# Side-chain variants of a minibinder against adenine phosphoribosyltransferase

The starting design was a 69-residue minibinder, with two helices and three strands, modelled against the purine salvage enzyme adenine phosphoribosyltransferase. All structures and binding outcomes described here were computed, and none was measured experimentally.

Target sequence: MDQKNKCNLDLKSRIRRIPEFKGVVFWDITPLLKESQCFKDCIKRLADHYREKSIDVIVSNEARGFIVGAALAYELGVGFIPIRKKGKLPYTCIDLTYKKEYECDTIEIHEDAIEKNQKVLLIDDLLATGGTIKANIDLVEKLGGEVVGIGFLIELDYLDGRKNIGDKYDIFSLIHYKNTDL

Starting design: DEIEEIVEEIAEFFDLSEDQTEELRDFLREPSDEDFKVMVIGLESGDSLVVVVKLDEDGEIEQLNLFVQ

Here is the predicted structure of the unmutated complex.
């Protein structure tokens, strides 16, 4: 009972808005991660959403996706697999190059990370336009994995990332920013 | 030139390369009919800098929102 009441505060209030200068604002999630009850509540809410799904492994892209993905993997009792930029994982990898707005990026995963037909949950901290997560989906599916869910701490609703990913995936986000929140 | 000042501040704070700095400059100066435009920059740390630009009705920069991913 006491744990429930302490962890249900407005999570959006724990994201620090740092006005820099000339209309530039930095949005900092570290207060959310630092406060143990809020961080625990984030992971609990994600876990509650996914606990009834059959999940074999959690996969996250570097860098900050690792924080949420690893914590959730521990909470759900499943393994964790990183995706990194090419050249950052030792041992044999498969890779995928995808186009960003002003550059291409190449990401990689270990060739033995996922067995064919394993049920994969993709977890990251932020959903903006969905470009990174679409590349993560493609990489998981290239190994023969089945993406059964995609979860985020934060979604920028006005960038339509959810629509860009597509309707066939279960997309769940804890904190939603509307265009009026800026 | 406000855009150049913004570019220099972001590039210095996040230690952007000359190529990344030029790409950010081009991105901020590029006209757009949309309400928002987004650039994602890979940092040497392994993080990604997500630059979300809110544009006014005249296509001018109203606000930049920076997220680290």
């Amino acid at each position: 009972m006491d744990q429930k009441n302490k962890c249900n505060l407005d999570l959006k209030s724990r994201i620090r808005r740092i006005p820099e200068f000339k209309g530039v604002v930095f949005w900092d999630i570290t207060p959310l991660l630092k406060e143990s009850q809020c961080f625990k509540d984030c992971i609990k809410r994600l876990a509650d959403h996914y606990r009834e799904k059959s999940i074999d492994v959690i996969v996250s892209n570097e860098a900050r996706g690792f924080i949420v993905g690893a914590a959730l993997a521990y909470e759900l009792g499943v393994g964790f697999i990183p995706i990194r930029k090419k050249g950052k994982l030792p041992y044999t990898c498969i890779d995928l190059t995808y186009k960003k707005e002003y550059e291409c990026d190449t990401i990689e995963i270990h060739e033995d990370a996922i067995e064919k037909n394993q049920k994969v949950l993709l977890i990251d901290d932020l959903l903006a336009t969905g470009g990174t997560i679409k590349a993560n989906i493609d990489l998981v599916e290239k190994l023969g994995g089945e993406v059964v869910g995609i979860g985020f701490l934060i979604e920028l609703d006005y960038l339509d990332g959810r629509k860009n990913i597509g309707d066939k995936y279960d997309i769940f986000s804890l904190i939603h920013y509307k265009n009026t929140d800026l | 030139d406000e855009i150049e000042e913004i570019v220099e501040e972001i590039a210095e704070f996040f230690d952007l390369s000359e190529d990344q700095t030029e790409e950010l400059r081009d991105f901020l100066r590029e006209p757009s009919d949309e309400d928002f435009k987004v650039m994602v920059i890979g940092l040497e740390s392994g993080d990604s800098l997500v630059v979300v630009v809110k544009l006014d009705e005249d296509g001018e920069i109203e606000q930049l929102n920076l997220f680290v991913q």

The binder's third strand paired with the target's backbone at Gly23, Val25 and Trp27. Its first helix lay against target Phe21, Lys22, Val24 and Phe26, and its second against target Tyr102. The other two strands reached parts of the target bearing Leu126, Leu159 and Asn179. Each mutant was made from the running best, initially this design, and compared with it. Mutated positions always belong to the binder.

## Glu9 to Gln and Glu30 to Asp

With Glu9 to Gln and Glu30 to Asp, predicted engagement of the target persisted essentially unchanged. In the first helix, Glu9 had rested on target Phe21, whereas Gln only grazed that ring and Glu20. The shorter Asp30 preserved the hydrogen bond from a binder loop to target Tyr102, suggesting that either acid could reach the tyrosine. Neither mutation was kept.

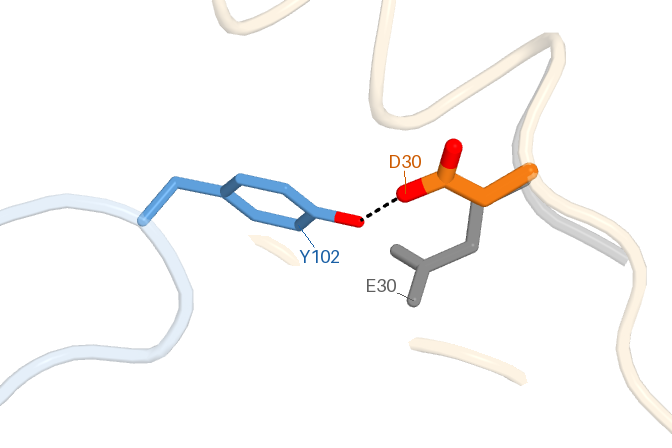
Glu30 to Asp beside target Tyr102, with the old side chain in gray, the new one in orange and the target in blue. Each close-up shows one of several predicted models, with close polar atoms joined by dashes; the text follows the consensus of the predictions, so the two can differ.

## Leu66 to Asn

According to the prediction, the Leu66 to Asn mutant bound worse than the running best. This third-strand leucine had lain against target Val24 and Phe26. Asn preserved the strand pairing and added a hydrogen bond to the backbone of target Val25, but lost the Val24 contact. The polar amide probably compensated poorly for lost hydrophobic packing, and Leu66 stayed.

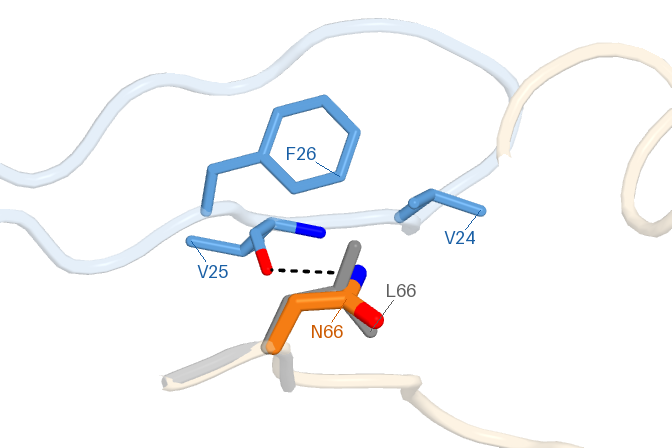
Leu66 to Asn, with target Val24, Val25 and Phe26.

## Phe36 to Leu and Lys54 to Arg

All told, the mutant combining Phe36 to Leu and Lys54 to Arg was predicted to bind about as well as the running best. In the first strand, Phe36 had touched target Tyr158, Leu159, Asn179 and Leu182, of which Leu retained only Tyr158. In the second strand, Arg54 replaced a marginal contact with target Asn179 by a hydrogen bond to Thr180 and a salt bridge to Asp181. These polar gains may have offset the lost packing. The pair was not adopted.

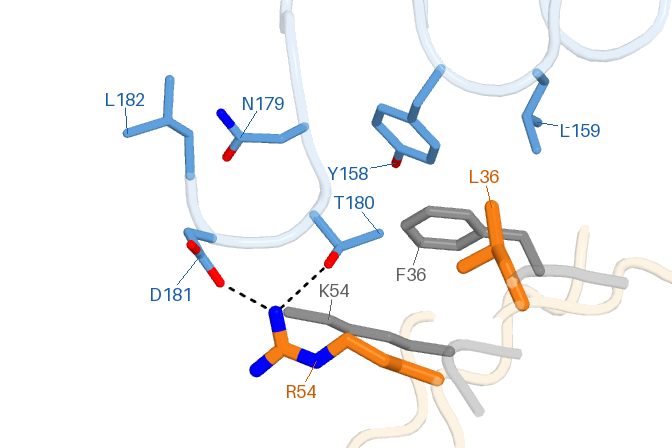
Phe36 to Leu and Lys54 to Arg, with target Tyr158, Leu159 and Asn179 through Leu182.

## Val38 to Asn and Gly42 to Arg

Modelled binding after Val38 to Asn and Gly42 to Arg, both in the first strand, was weaker. Val38 had contacted target Thr129 and Leu159, whereas Asn reached only Leu159. Arg42 formed salt bridges with target Glu62 and Asp105, where glycine had made little contact. Burying an amide or accommodating a bulky arginine could have outweighed those bridges, and both mutations were discarded.

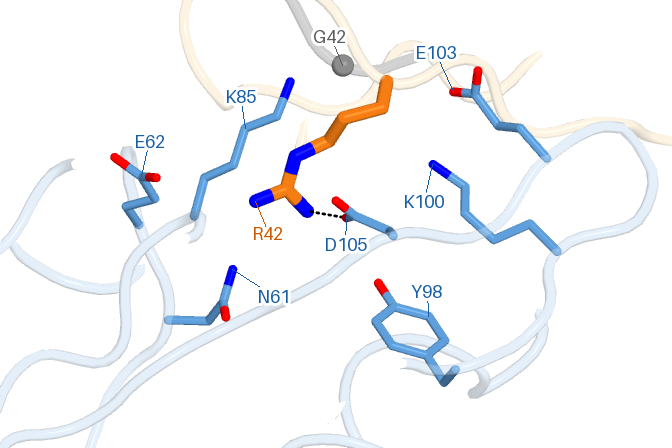
Gly42 to Arg, with target residues including Glu62, Lys85, Lys100, Glu103 and Asp105.

## Phe67 to Trp

Following Phe67 to Trp, predicted affinity increased relative to the running best. This third-strand residue kept its contacts with target Trp27, Leu126 and Leu156 and now also reached Ile154 and Tyr177. The larger indole apparently filled a hydrophobic pocket more completely. Elsewhere, binder Lys54 gained a hydrogen bond to target Asn179. This mutant became the running best.

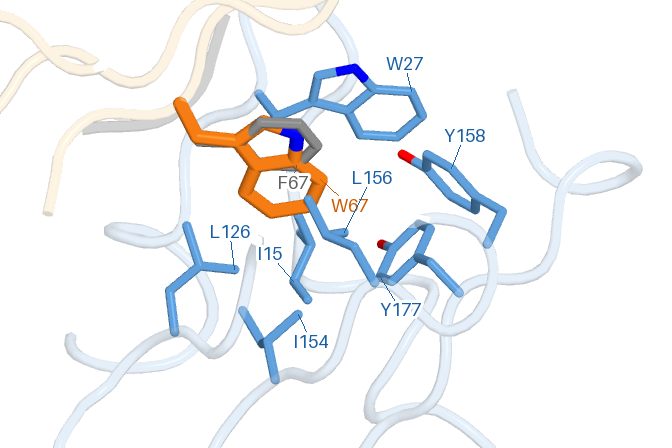
Phe67 to Trp, with target residues including Trp27, Leu126, Ile154, Leu156 and Tyr177.

## Leu64 to Ile and Val68 to Leu

With Leu64 to Ile and Val68 to Leu, both in the third strand, computed engagement of the target intensified. Like leucine, Ile64 paired with the backbone of target Gly23 and Val25 and leaned on Val24. Leu68 retained the contact with target Arg64 and extended to Phe26. That longer reach may have helped, although the mutations were not tested separately. Both were carried forward alongside Trp67.

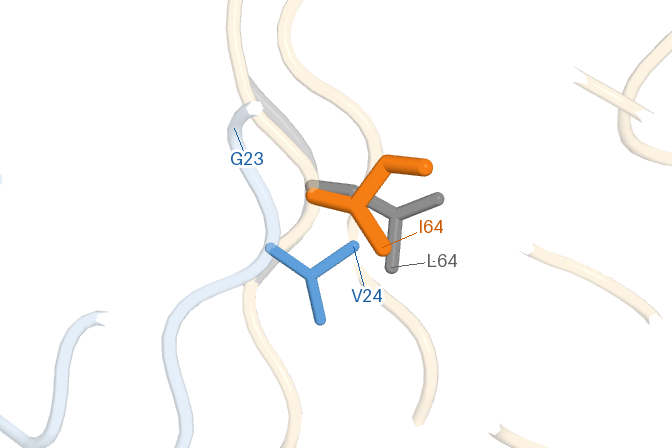
Leu64 to Ile, with target Gly23 and Val24.

## Lys54 to Gln and Leu66 to Tyr

The mutant carrying Lys54 to Gln and Leu66 to Tyr was predicted to bind far worse than the running best. It could not be placed reliably on the target, so its contacts were unknown. Previously, Lys54 had hydrogen-bonded to target Asn179, and Leu66 had fitted against Val24 and Phe26. A bulky tyrosine might have disrupted the strand pairing, but this mutant alone could not establish the cause. Both mutations were dropped.

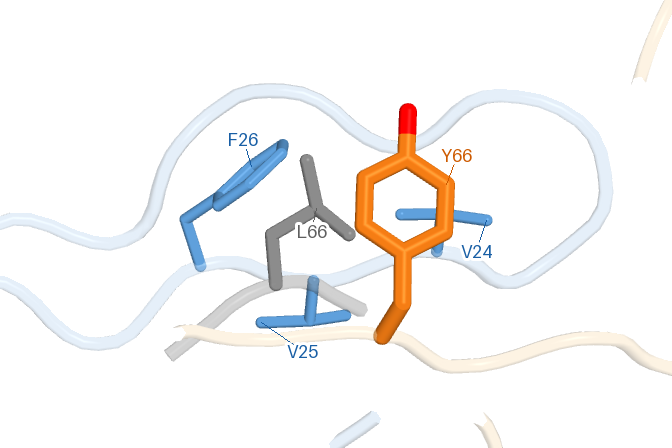
Leu66 to Tyr, with target Val24, Val25 and Phe26.

## Phe27 to His and Asp47 to Asn

Overall, Phe27 to His with Asp47 to Asn made no clear difference to predicted binding. In the second helix, histidine lay on target Tyr102 as phenylalanine had, suggesting that either ring sufficed. In the second strand, position 47 lost its charge and exchanged contact with target Arg64 for Ala63. The running best stood.

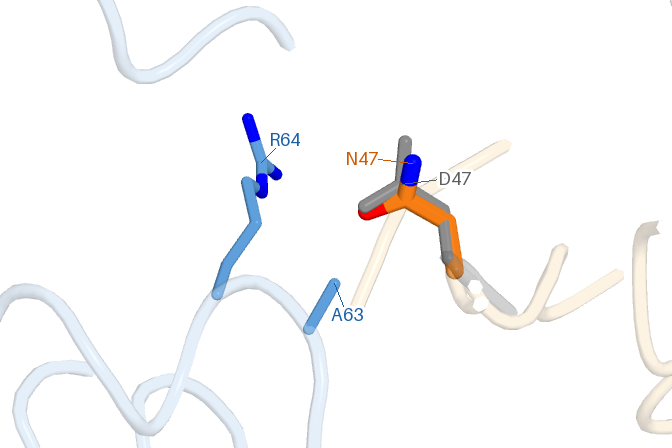
Asp47 to Asn, with target Ala63 and Arg64.

## Val40 to Gln and Gln69 to Met

Computed binding after Val40 to Gln and Gln69 to Met was about the same. First-strand Val40 had only skirted the target, whereas Gln40 hydrogen-bonded to its Thr132. At the binder's terminus, Met69 gave up hydrogen bonds to target Asp124 and the Leu126 backbone, resting against Leu126 and Thr132. Gains and losses may have cancelled, and neither mutation was retained.

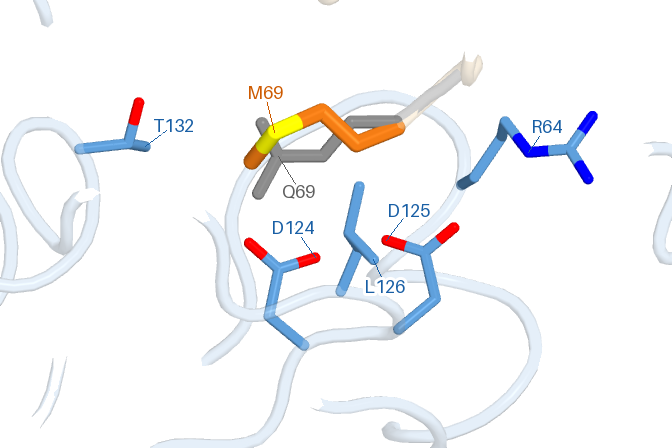
Gln69 to Met, with target Arg64, Asp124, Asp125, Leu126 and Thr132.

## Phe36 to Met and Lys54 to Tyr

Following Phe36 to Met and Lys54 to Tyr, expected affinity decreased relative to the running best. Met36 kept only Leu159 among the phenylalanine's target partners. Tyr54 lost the bond to target Asn179 and instead engaged Tyr158 and Leu182, hydrogen-bonding to the former. It thus took over part of the surface that Phe36 had covered, perhaps less effectively. The pair was set aside.

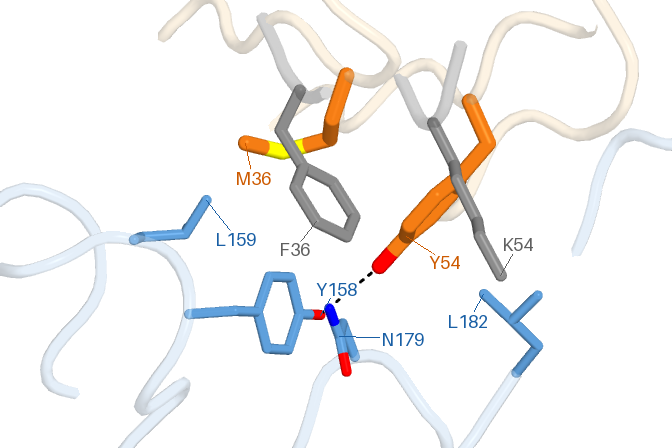
Phe36 to Met and Lys54 to Tyr, with target Tyr158, Leu159, Asn179 and Leu182.

## Phe36 to Met and Val38 to Asn

With Phe36 to Met and Val38 to Asn, predicted engagement waned. Here Met36 retained target Tyr158, Asn179 and Leu182 but lost Leu159, while Asn38 again lost Thr129. The result was consistent with a preference for nonpolar valine beside target Leu159, although the loss of the ring at position 36 could also have contributed. Neither mutation was kept.

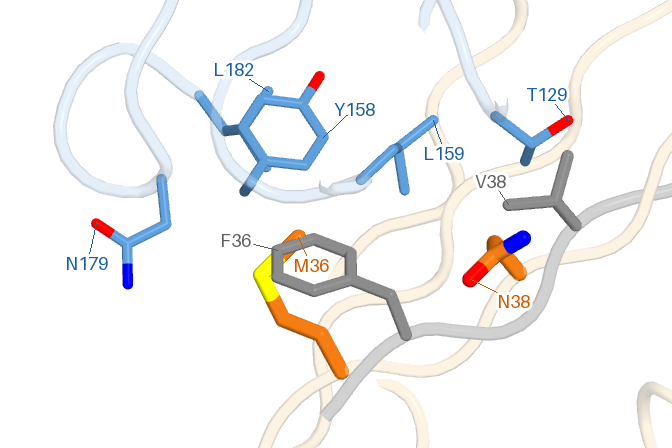
Phe36 to Met and Val38 to Asn, with target Thr129, Tyr158, Leu159, Asn179 and Leu182.

## Met39 to Phe

According to the prediction, the Met39 to Phe mutant bound much like the running best. Both side chains reached from the first strand to target Tyr102, and the ring found no additional partner. Aromaticity seemed to offer no advantage there, so Met39 remained.

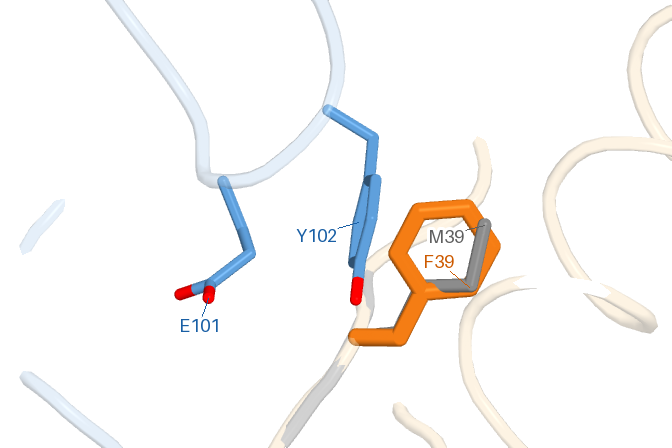
Met39 to Phe, with target Glu101 and Tyr102.

## Lys54 to Gln

All told, Lys54 to Gln alone left modelled binding about the same, and it was not adopted. Glutamine lost the hydrogen bond to target Asn179 and merely brushed Leu182, so that bond appeared dispensable. This tolerance pointed to Leu66 to Tyr as the likely source of the large loss when the two mutations were combined.

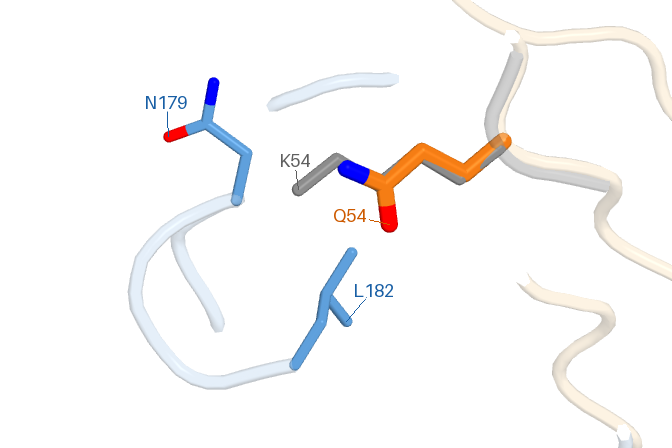
Lys54 to Gln, with target Asn179 and Leu182.

## Ser48 to Asp and Asn65 to Met

Predicted binding after Ser48 to Asp and Asn65 to Met was weaker. Second-strand Ser48 had scarcely reached target Lys85. Asp formed salt bridges with that lysine and Lys100, but also approached the like-charged Asp105. In the third strand, Met65 stayed against target Trp27 and reached Leu182, but forfeited the hydrogen bond to Trp27. Either the repulsion or the missing bond could have been responsible, and the pair was discarded.

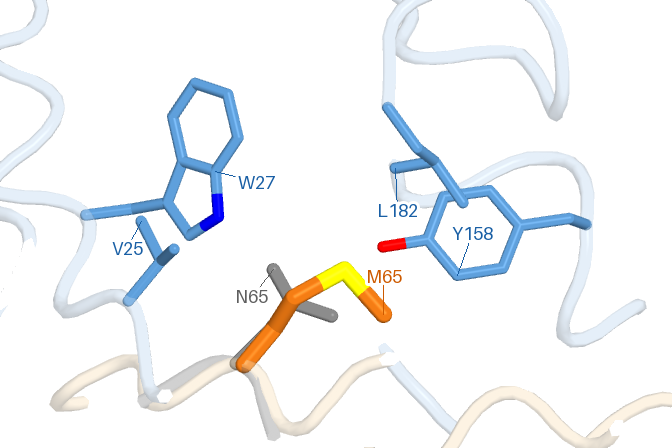
Asn65 to Met, with target Val25, Trp27, Tyr158 and Leu182.

## Lys54 to Phe and Ile64 to Leu

Following Lys54 to Phe and Ile64 to Leu, computed affinity fell below that of the running best. Phe54 traded the lysine's hydrogen bond for packing against target Tyr158, Asn179 and Leu182, while binder Phe36 lost the latter two, suggesting that the rings competed for one surface. The return to Leu64 left that position's contacts unchanged, though a contribution could not be excluded. Neither mutation was retained.

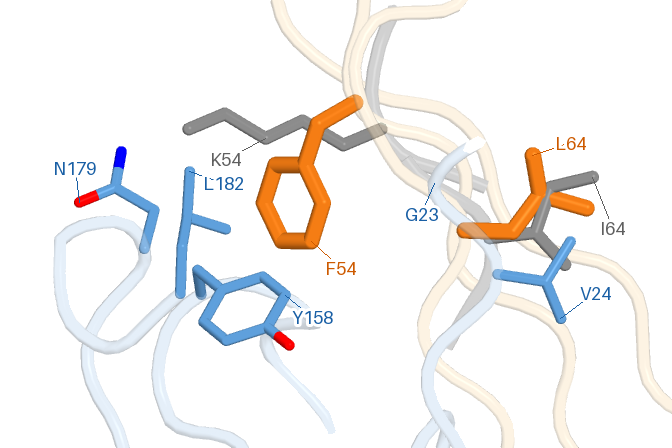
Ile64 to Leu and Lys54 to Phe, with target Gly23, Val24, Tyr158, Asn179 and Leu182.

## Glu9 to Phe and Asp47 to Glu

With Glu9 to Phe and Asp47 to Glu, modelled engagement intensified. Where Glu9 had rested only on target Phe21, Phe9 also reached Glu20 and Phe26. The longer Glu47 turned a simple contact with target Arg64 into a salt bridge and touched Ala63. Aromatic packing, better charge pairing or both could have explained the gain, and this mutant became the running best.

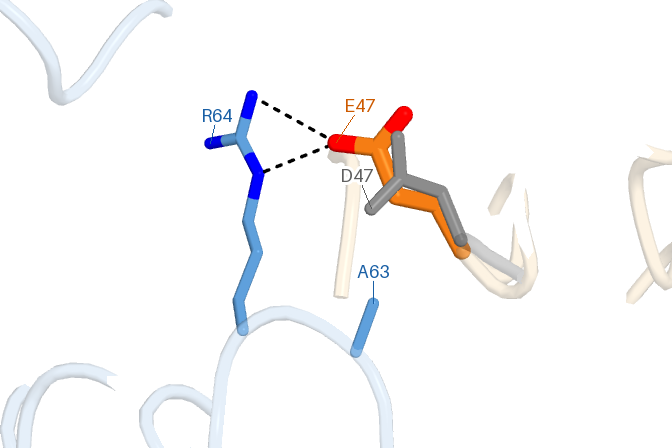
Asp47 to Glu, with target Ala63 and Arg64.

## The combined mutations

The best design overall carried Glu9 to Phe, Asp47 to Glu, Leu64 to Ile, Phe67 to Trp and Val68 to Leu. It was predicted to bind far better than the starting design, with a confidently modelled interface.

Final design: DEIEEIVEFIAEFFDLSEDQTEELRDFLREPSDEDFKVMVIGLESGESLVVVVKLDEDGEIEQINLWLQ

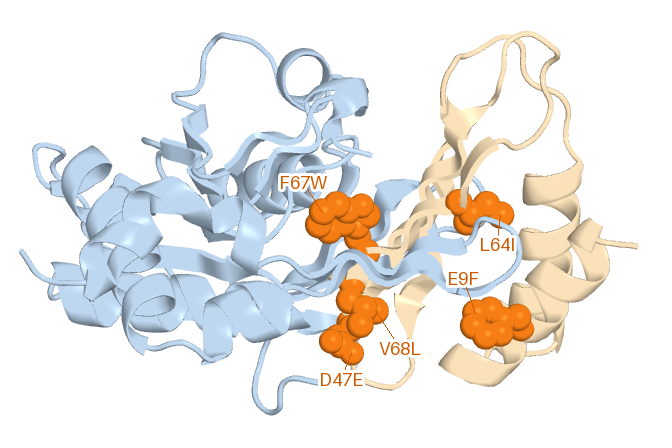
The final complex, with the target in pale blue, the binder in pale orange and side chains that differ from the start as orange spheres.

## What the predictions favored

The predictions favored a binder strand paired with the target between Gly23 and Trp27 and carrying well-fitted hydrophobic side chains. The clearest preferences were for leucine at position 66, against target Val24 and Phe26, and tryptophan at 67, reaching target Ile154 and Tyr177. Binder Ile64 and Leu68 were favored as a pair, although the contact between Leu68 and target Phe26 was absent from the final model. Also favored jointly were an aromatic ring at position 9, beside target Phe21 and Phe26, and a long acidic side chain at 47, facing target Arg64.

Paired mutations gave more tentative support for keeping binder Phe36 and Val38 against target Leu159, and the hydrogen-bonding Asn65 beside target Trp27. Binder positions 27, 30 and 39, around target Tyr102, tolerated related side chains without evident benefit.

The substitutions to avoid were a small polar residue at binder position 66 and, most likely, a bulky aromatic one. Met36, Asn38, Arg42, Asp48, Met65 and aromatic residues at 54 appeared only in double mutants with weaker predicted binding, so each warranted caution without being individually implicated. Added hydrogen bonds or salt bridges were no assurance of improvement when existing contacts were lost alongside them.